# Reshaping a minibinder's interface with an archaeal UPF0235 protein

The starting design is a helical minibinder of 69 residues, modelled against the archaeal UPF0235 protein CMA63_03650.

Target sequence: MTCRIAPICRLINGQVVWLNVALASCIQSTLDGAVLIDVEVLPGSKRQGIIGFNQWRGKLTVAVRAEARNGMANQAVVHVMATSLSLSTSKMHVVSGAKSRIKKVRIEGVHSDHLIEKITTLVEG

Starting design: MEEFFLSFPFRIRMKMMRYLIRRLRAGGYRRIYRRMRRLFRRVRSRRSLRRFMRRFMRVAERVAALEAQ

Folding the sequences together gives this model.
Amino acid sequence: MTCRIAPICRLINGQVVWLNVALASCIQSTLDGAVLIDVEVLPGSKRQGIIGFNQWRGKLTVAVRAEARNGMANQAVVHVMATSLSLSTSKMHVVSGAKSRIKKVRIEGVHSDHLIEKITTLVEG
Amino acid sequence: MEEFFLSFPFRIRMKMMRYLIRRLRAGGYRRIYRRMRRLFRRVRSRRSLRRFMRRFMRVAERVAALEAQ
Repeated sequence: MTCRIAPICRLINGQVVWLNVALASCIQSTLDGAVLIDVEVLPGSKRQGIIGFNQWRGKLTVAVRAEARNGMANQAVVHVMATSLSLSTSKMHVVSGAKSRIKKVRIEGVHSDHLIEKITTLVEG
Repeated sequence: MEEFFLSFPFRIRMKMMRYLIRRLRAGGYRRIYRRMRRLFRRVRSRRSLRRFMRRFMRVAERVAALEAQ
């Protein structure tokens, strides 16, 4: 039996923290069933992964080994995110910010609540 | 708890509260949603946002209690 206002109930009961709410506030569901996430890319990193949440920009921080060169970061971001979230790269596309370290990523075939839970675990863990 | 909320920039805190307000609507609490939305529209400052957050949390506690019945 699910609470009709589950995110609020979890916050009240101490089952999530304000970080989870902040992450959720930066993720959009589309009418056609996809999810949009704003990310900030850290290029040239020794470690790859979803490494944190930039609370000043309200964006997910994704580290990639690839250098900040034309188009190379987009492919690396999709690979890192898909691997981190156990999703197919074919379901992920950079739809905005191709030449910017601030990108919008479209993810198909996943519910936003499930995605938020996975991302929260990665950011906290 | 309030200290962690305050650690976010004002713009992000506004988005966080807007997300939570929308969850009231999604859960079918339309009267409470409309009241919270009306009050949220008047938030213009860090002080008024803090007052709103505290009010929202008191309302949220009551709604969570109704969900437990």

The binder's first helix and the following loop lie against target W18 and reach Q55 and W56. Helix 2 runs across target A22, V21 and S25 toward P7 and I8, while helix 4 covers target L11 and I12 and ends beside R4.

All structures here are computed, and changes in binding are judged by a prediction model's score for the interface, with no laboratory measurement. Each mutant carries one swap and is compared with the current lead, the best design up to that point.

## The contact faces of helices 2 and 4

The first mutant carries Y19->L in helix 2, where the tyrosine rests on target P7, A24 and S25. It is inferior to the starting design by the score. The model cannot place it with confidence, so there are no new contacts to interpret, though leucine may be too small to replace the ring.

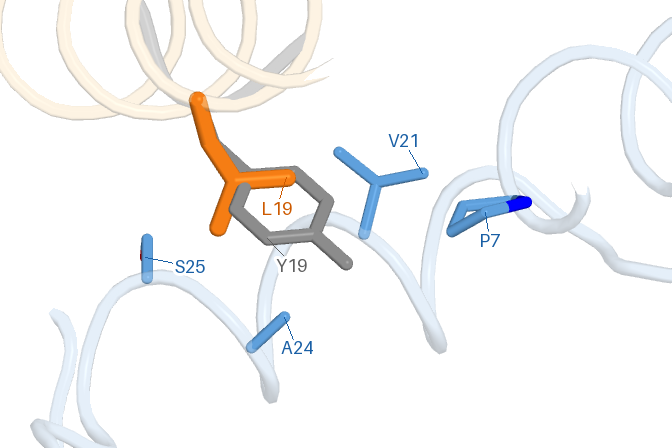
Y19->L beside target P7, V21, A24 and S25, with the old side chain gray, the new one orange and target residues blue. These views use one predicted model apiece and draw its polar contacts as dashes; the text follows the consensus of the predictions, so the two can differ.

E67->L changes a helix 4 glutamate that touches target C3, R4, I5 and C9, forming a salt bridge with R4 and a hydrogen bond to its backbone. The score is about level, and E67 stays. Leucine touches only target I5, and binder G27 and Y29 lose their hydrogen bonds to R4. Nonpolar contact may compensate, but the contacts do not really explain why these losses cost so little.

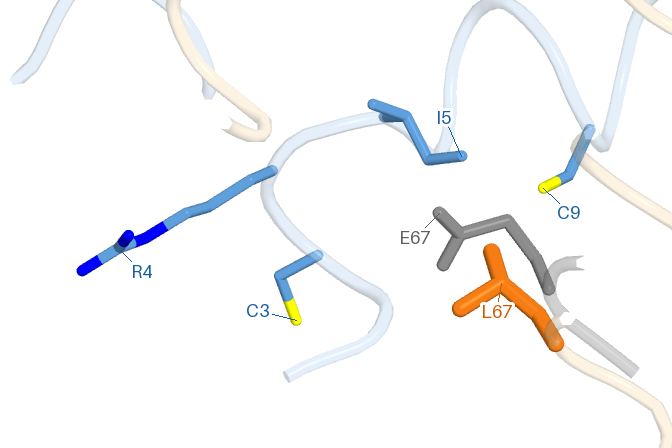
E67->L with target C3, R4, I5 and C9.

Also in helix 4, E61->R reverses the charge of a residue lying against target I12. This mutant is superior by the score and becomes the current lead. Arginine keeps the same contact, while binder P9 leaves target Q55 and G27 loses its backbone hydrogen bond to target R4. Nothing in these contacts accounts for the gain.

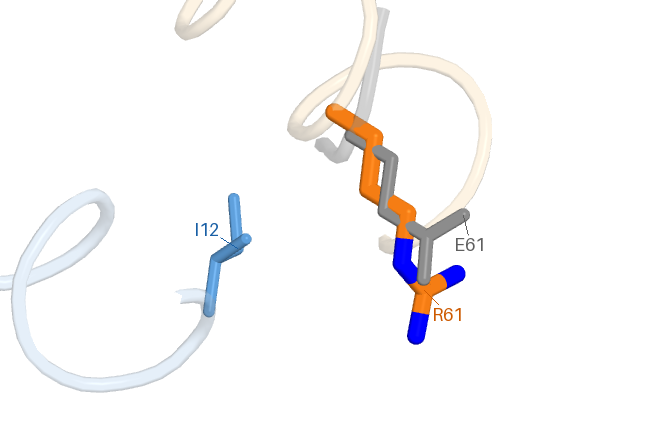
E61->R next to target I12.

## The binder's N-terminus and first loop

F8->Y adds a hydroxyl to a loop phenylalanine nestled among target W18, L19, A22 and Q55. By the score, the result is far inferior. Tyrosine retains only A22 and Q55, and although small contacts appear elsewhere, binder M57 also loses target W18. A polar tip probably fits poorly in this largely nonpolar pocket.

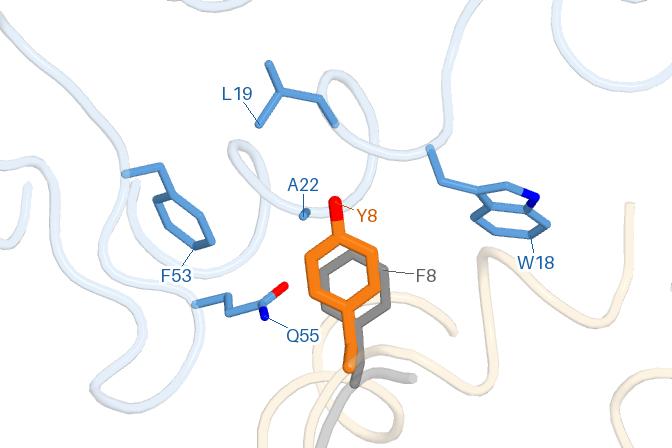
F8->Y among target W18, L19, A22, F53 and Q55.

M1->I alters the binder's first residue, whose backbone forms a hydrogen bond to target W18. The score ranks it as inferior. The bond survives, so the contacts leave the decline unexplained; a branched side chain may settle here less easily than flexible methionine.

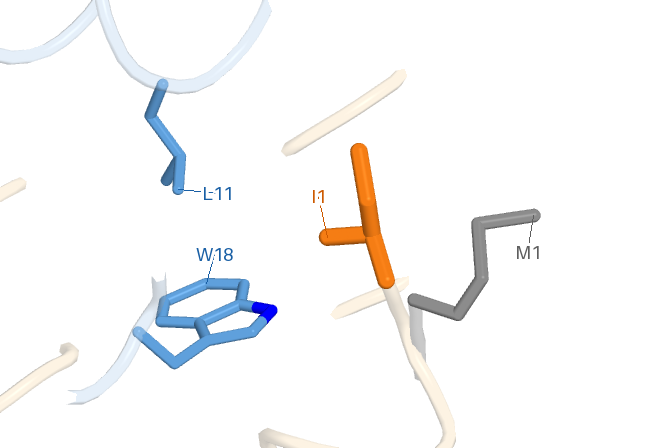
M1->I near target L11 and W18.

In the loop, P9->Y replaces a proline that leans on target W56. This mutant is far inferior by the score, and its position on the target is uncertain. Proline restricts the backbone and may hold the turn that presents neighbouring F8.

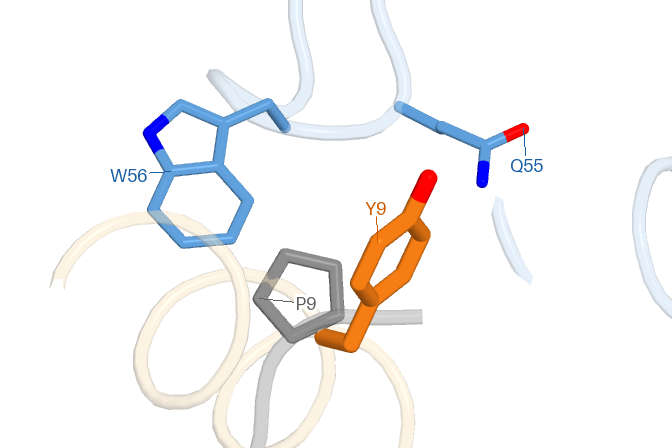
P9->Y, overlaid on the earlier design's pose, with target Q55 and W56.

## Beside target I8 and target A22

R23->E acts on a helix 2 arginine that contacts target P7 and I8 and, in the current lead, forms a salt bridge with target D113. The swap proves superior by the score and joins E61->R in the lead. Glutamate keeps P7 and I8 without the bridge, and binder S7 and P9 regain contact with target Q55. Negative charge may suit the start of the target helix here, or ease repulsion within this arginine-rich binder.

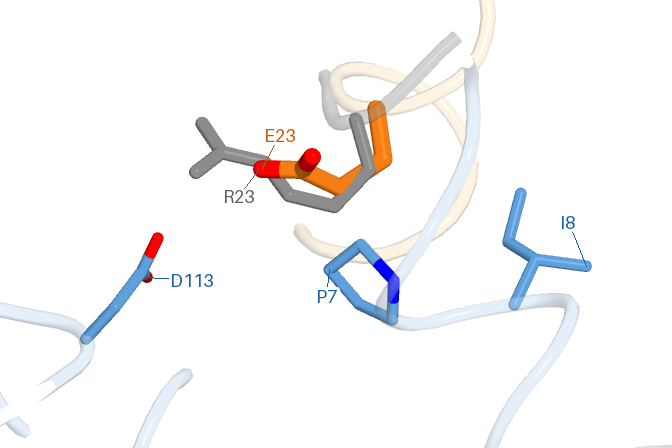
R23->E with target P7, I8 and D113.

F8->Y returns in this new background, where the phenylalanine touches target W18, A22 and Q55. It is inferior by the score, though less severely than before. Tyrosine holds all three contacts and adds a hydrogen bond to the backbone of target L19, while binder F4 loses target V17. The new bond may not repay the cost of burying a hydroxyl.

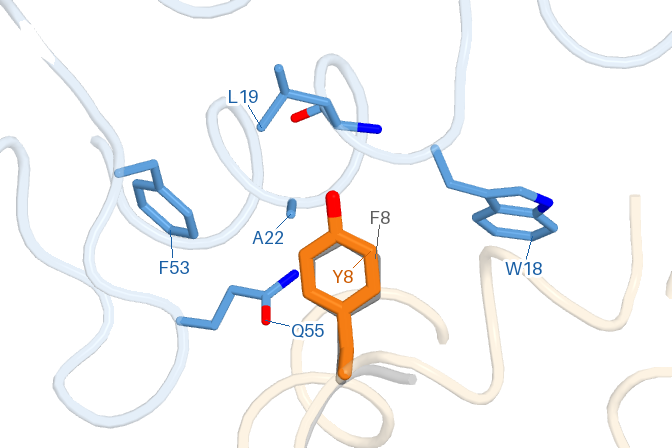
F8->Y in the E23 background, with target W18, L19, A22, F53 and Q55.

## Around the target's N-terminal region

G27->A adds a methyl group at the end of helix 2, where glycine only grazes target R4 and I5. The mutant comes out far inferior by the score. Alanine presses on both residues and binder F56 gains target I8, but binder A64 loses target I12. Even a methyl may shift the helices, or the turn may need backbone angles that favor glycine.

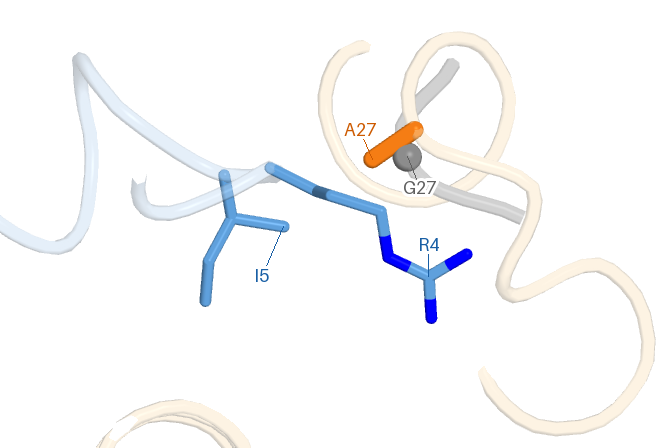
G27->A facing target R4 and I5.

M57->V shortens a helix 4 side chain that spans target L11, I12 and W18. The score marks this one as far inferior. Valine makes only a faint contact with I12, and binder A64 loses that residue too. Methionine's reach probably fills a hydrophobic space that valine leaves open.

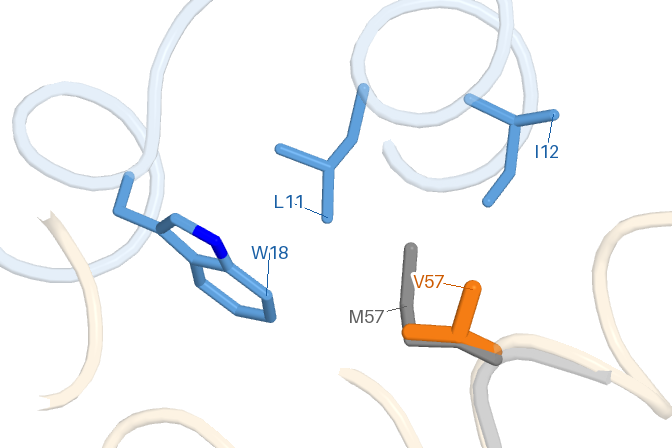
M57->V with target L11, I12 and W18.

Y29->W enlarges the loop residue after helix 2, which lies on target R4 and I5 and forms a hydrogen bond to R4. It is inferior by the score. Tryptophan hardly reaches either residue and the bond disappears, suggesting that tyrosine's shape and hydroxyl suit this partly polar edge.

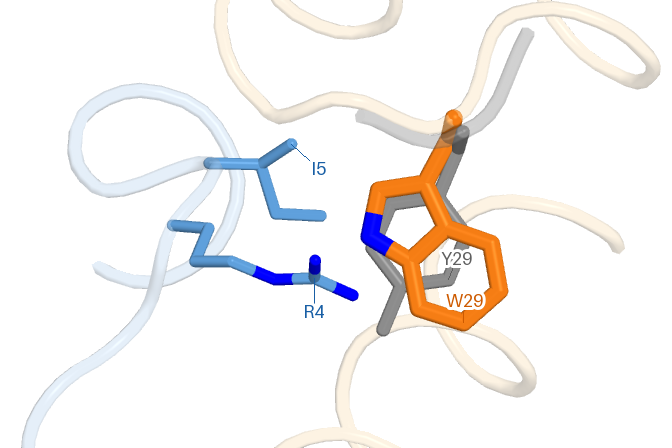
Y29->W beside target R4 and I5.

G27->V puts a branched side chain where glycine skims target R4 and I5. By the score it is far inferior to the current lead. Valine contacts both, and binder L20 and F56 gain target I8, but E23 loses I8 and distant contacts with target V17 and Q55 vanish. As with alanine, added bulk seems to disturb how the binder sits.

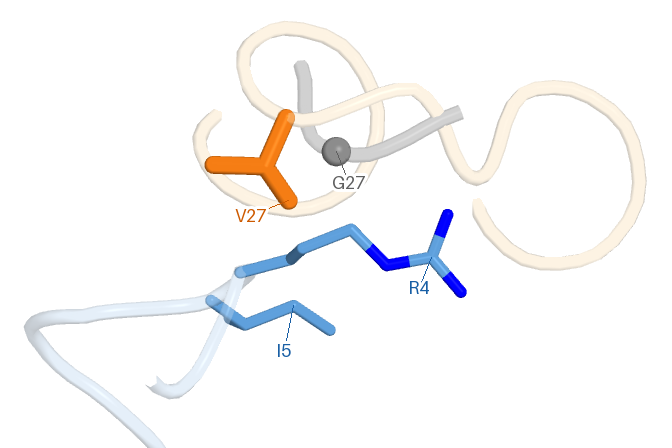
G27->V facing target R4 and I5.

E23->D keeps the charge but removes one carbon from the side chain resting on target P7 and I8. The outcome is far inferior by the score. Aspartate adds target I5 and a hydrogen bond to the I8 backbone, yet binder M1, S7 and M57 lose contacts with target W18, Q55 and L11, respectively. Charge alone is evidently insufficient: the shorter side chain may pull the binder out of position, and aspartate is also less comfortable in helices.

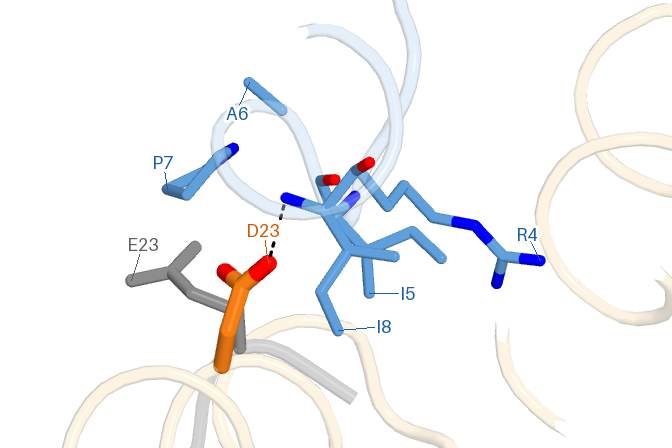
E23->D along target R4, I5, A6, P7 and I8.

## The patches at target Q55 and R4

F8->R places a charge in the loop position that contacts target W18, A22 and Q55. The score rates the mutant far inferior. Arginine touches only Q55, forming a hydrogen bond to it, while binder S7 and P9 lose that residue. Together with the tyrosine mutants, this suggests that the pocket prefers a fully nonpolar ring.

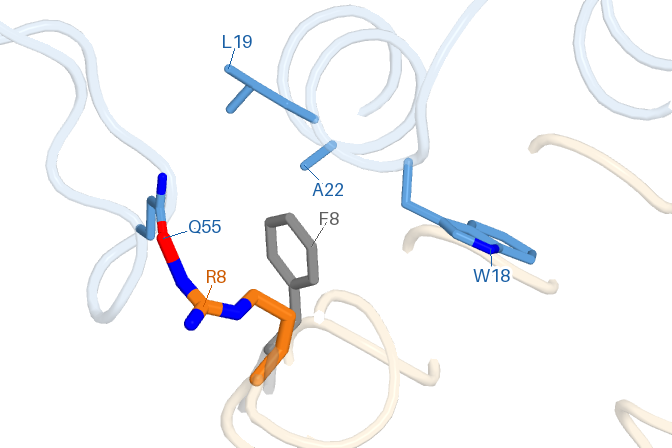
F8->R among target W18, L19, A22 and Q55.

I12->M changes the binder's own I12, early in helix 2, which only brushes target A22, C26, Q55 and G58. This mutant is superior by the score and takes over as the current lead. Methionine settles against target A22, C26, F53 and Q55, although binder S7 loses its hydrogen bond to Q55 and A64 leaves target I12. The longer, unbranched side chain probably fills a recess that isoleucine could not reach.

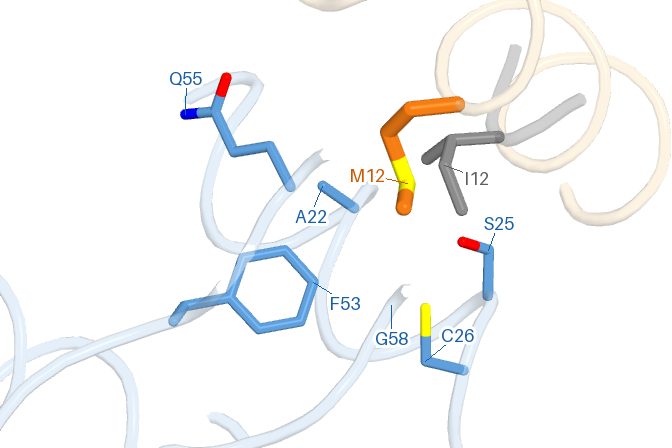
Binder I12->M with target A22, S25, C26, F53, Q55 and G58.

E67->S trims the glutamate that now touches target C3 and R4, holding R4 through a salt bridge and a backbone hydrogen bond. It ranks as far inferior by the score. Serine keeps only C3. Leucine was tolerated in the starting design, so perhaps either polar bonds or nonpolar bulk can serve here, and serine supplies too little of both. The differing backgrounds make that comparison tentative.

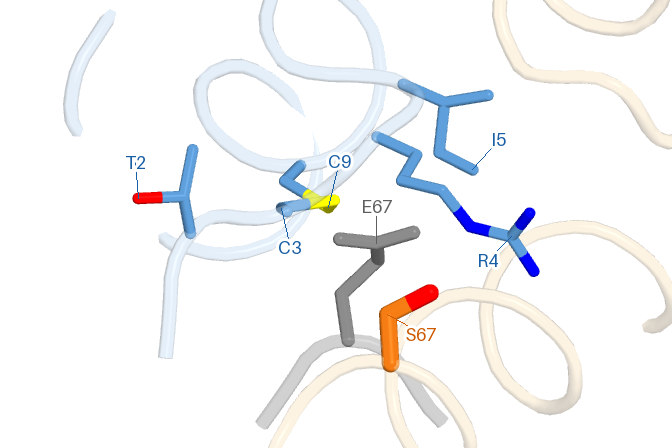
E67->S with target T2, C3, R4, I5 and C9.

G27->K introduces a long, positive side chain where glycine scarcely meets target R4 and I5. By the score, this is far inferior. Lysine lies against both and some contacts form elsewhere, but binder F8 loses target W18 and L19, and Y19 loses target V21. Repulsion from R4 may contribute, though the alanine and valine results point to a more general intolerance of side chains.

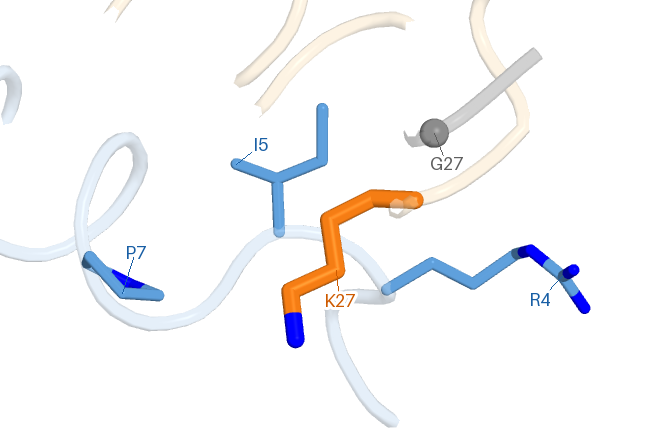
G27->K near target R4, I5 and P7.

## Aromatic residues along the target's W18 helix

Y19->L is applied to the current lead, in which the tyrosine covers target P7, V21, A24 and S25. The mutant is inferior by the score, as it was earlier. This time its contacts can be read: leucine keeps only A24 and S25, and binder K15 loses target C26. The broad ring appears better able to span this surface.

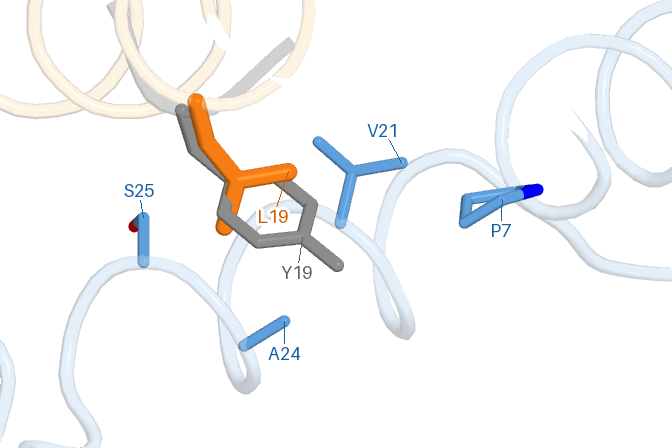
Y19->L in the M12 background, with target P7, V21, A24 and S25.

F5->Y adds a hydroxyl to a helix 1 ring resting on target W18. The score places it as inferior. Tyrosine still touches W18, and binder R11 gains a hydrogen bond to the backbone of target W56, so the contacts offer no clear cause. Extra polarity may be unwelcome in this hydrophobic cluster.

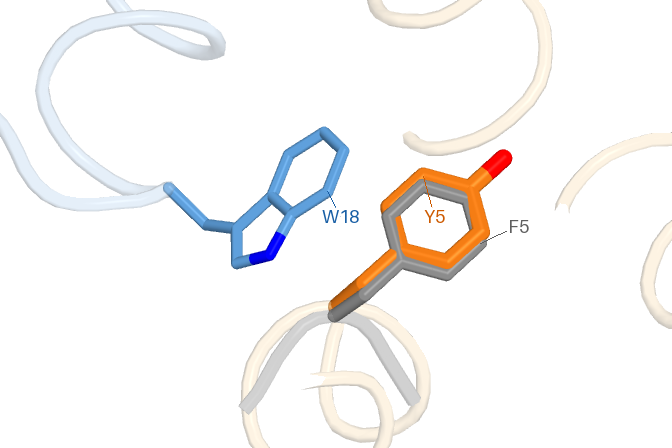
F5->Y against target W18.

## What the target asks of a binder

The best design overall combines E61->R, R23->E and I12->M. It is far superior to the start by the score, and its interface is predicted with confidence.

Final design: MEEFFLSFPFRMRMKMMRYLIRELRAGGYRRIYRRMRRLFRRVRSRRSLRRFMRRFMRVARRVAALEAQ

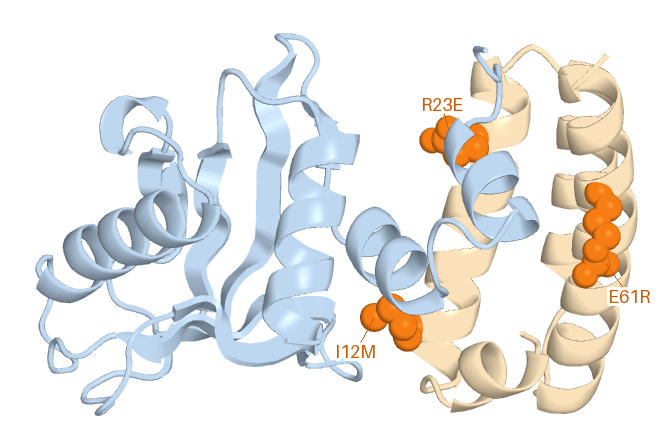
The whole final complex, with the target pale blue, the binder pale orange and the side chains that differ from the start as orange spheres.

The predictions favor a hydrophobic enclosure around target W18, built from binder M1, F4, F5, F8, M16, L20 and M57. Within it, they prefer phenylalanine to tyrosine at positions 5 and 8, and methionine to the branched residues tried at 1 and 57. They also favor methionine at binder position 12 to reach target C26 and F53, proline at 9 beside target W56, and tyrosine at 19 across target P7 to S25.

Toward the target's N-terminus, the preferred binder residues are glutamate at 23, glycine at 27 and tyrosine at 29. Glutamate at 67 pairs with target R4, although leucine scored similarly in the starting design. Arginine is favored at 61, for reasons the contacts do not reveal.

The predictions argue against any added side chain at 27, polar groups at 8, and short replacements at 23, 57 or 67. An extra contact or hydrogen bond does not by itself improve predicted binding, so each swap is best judged by its effect on the whole interface.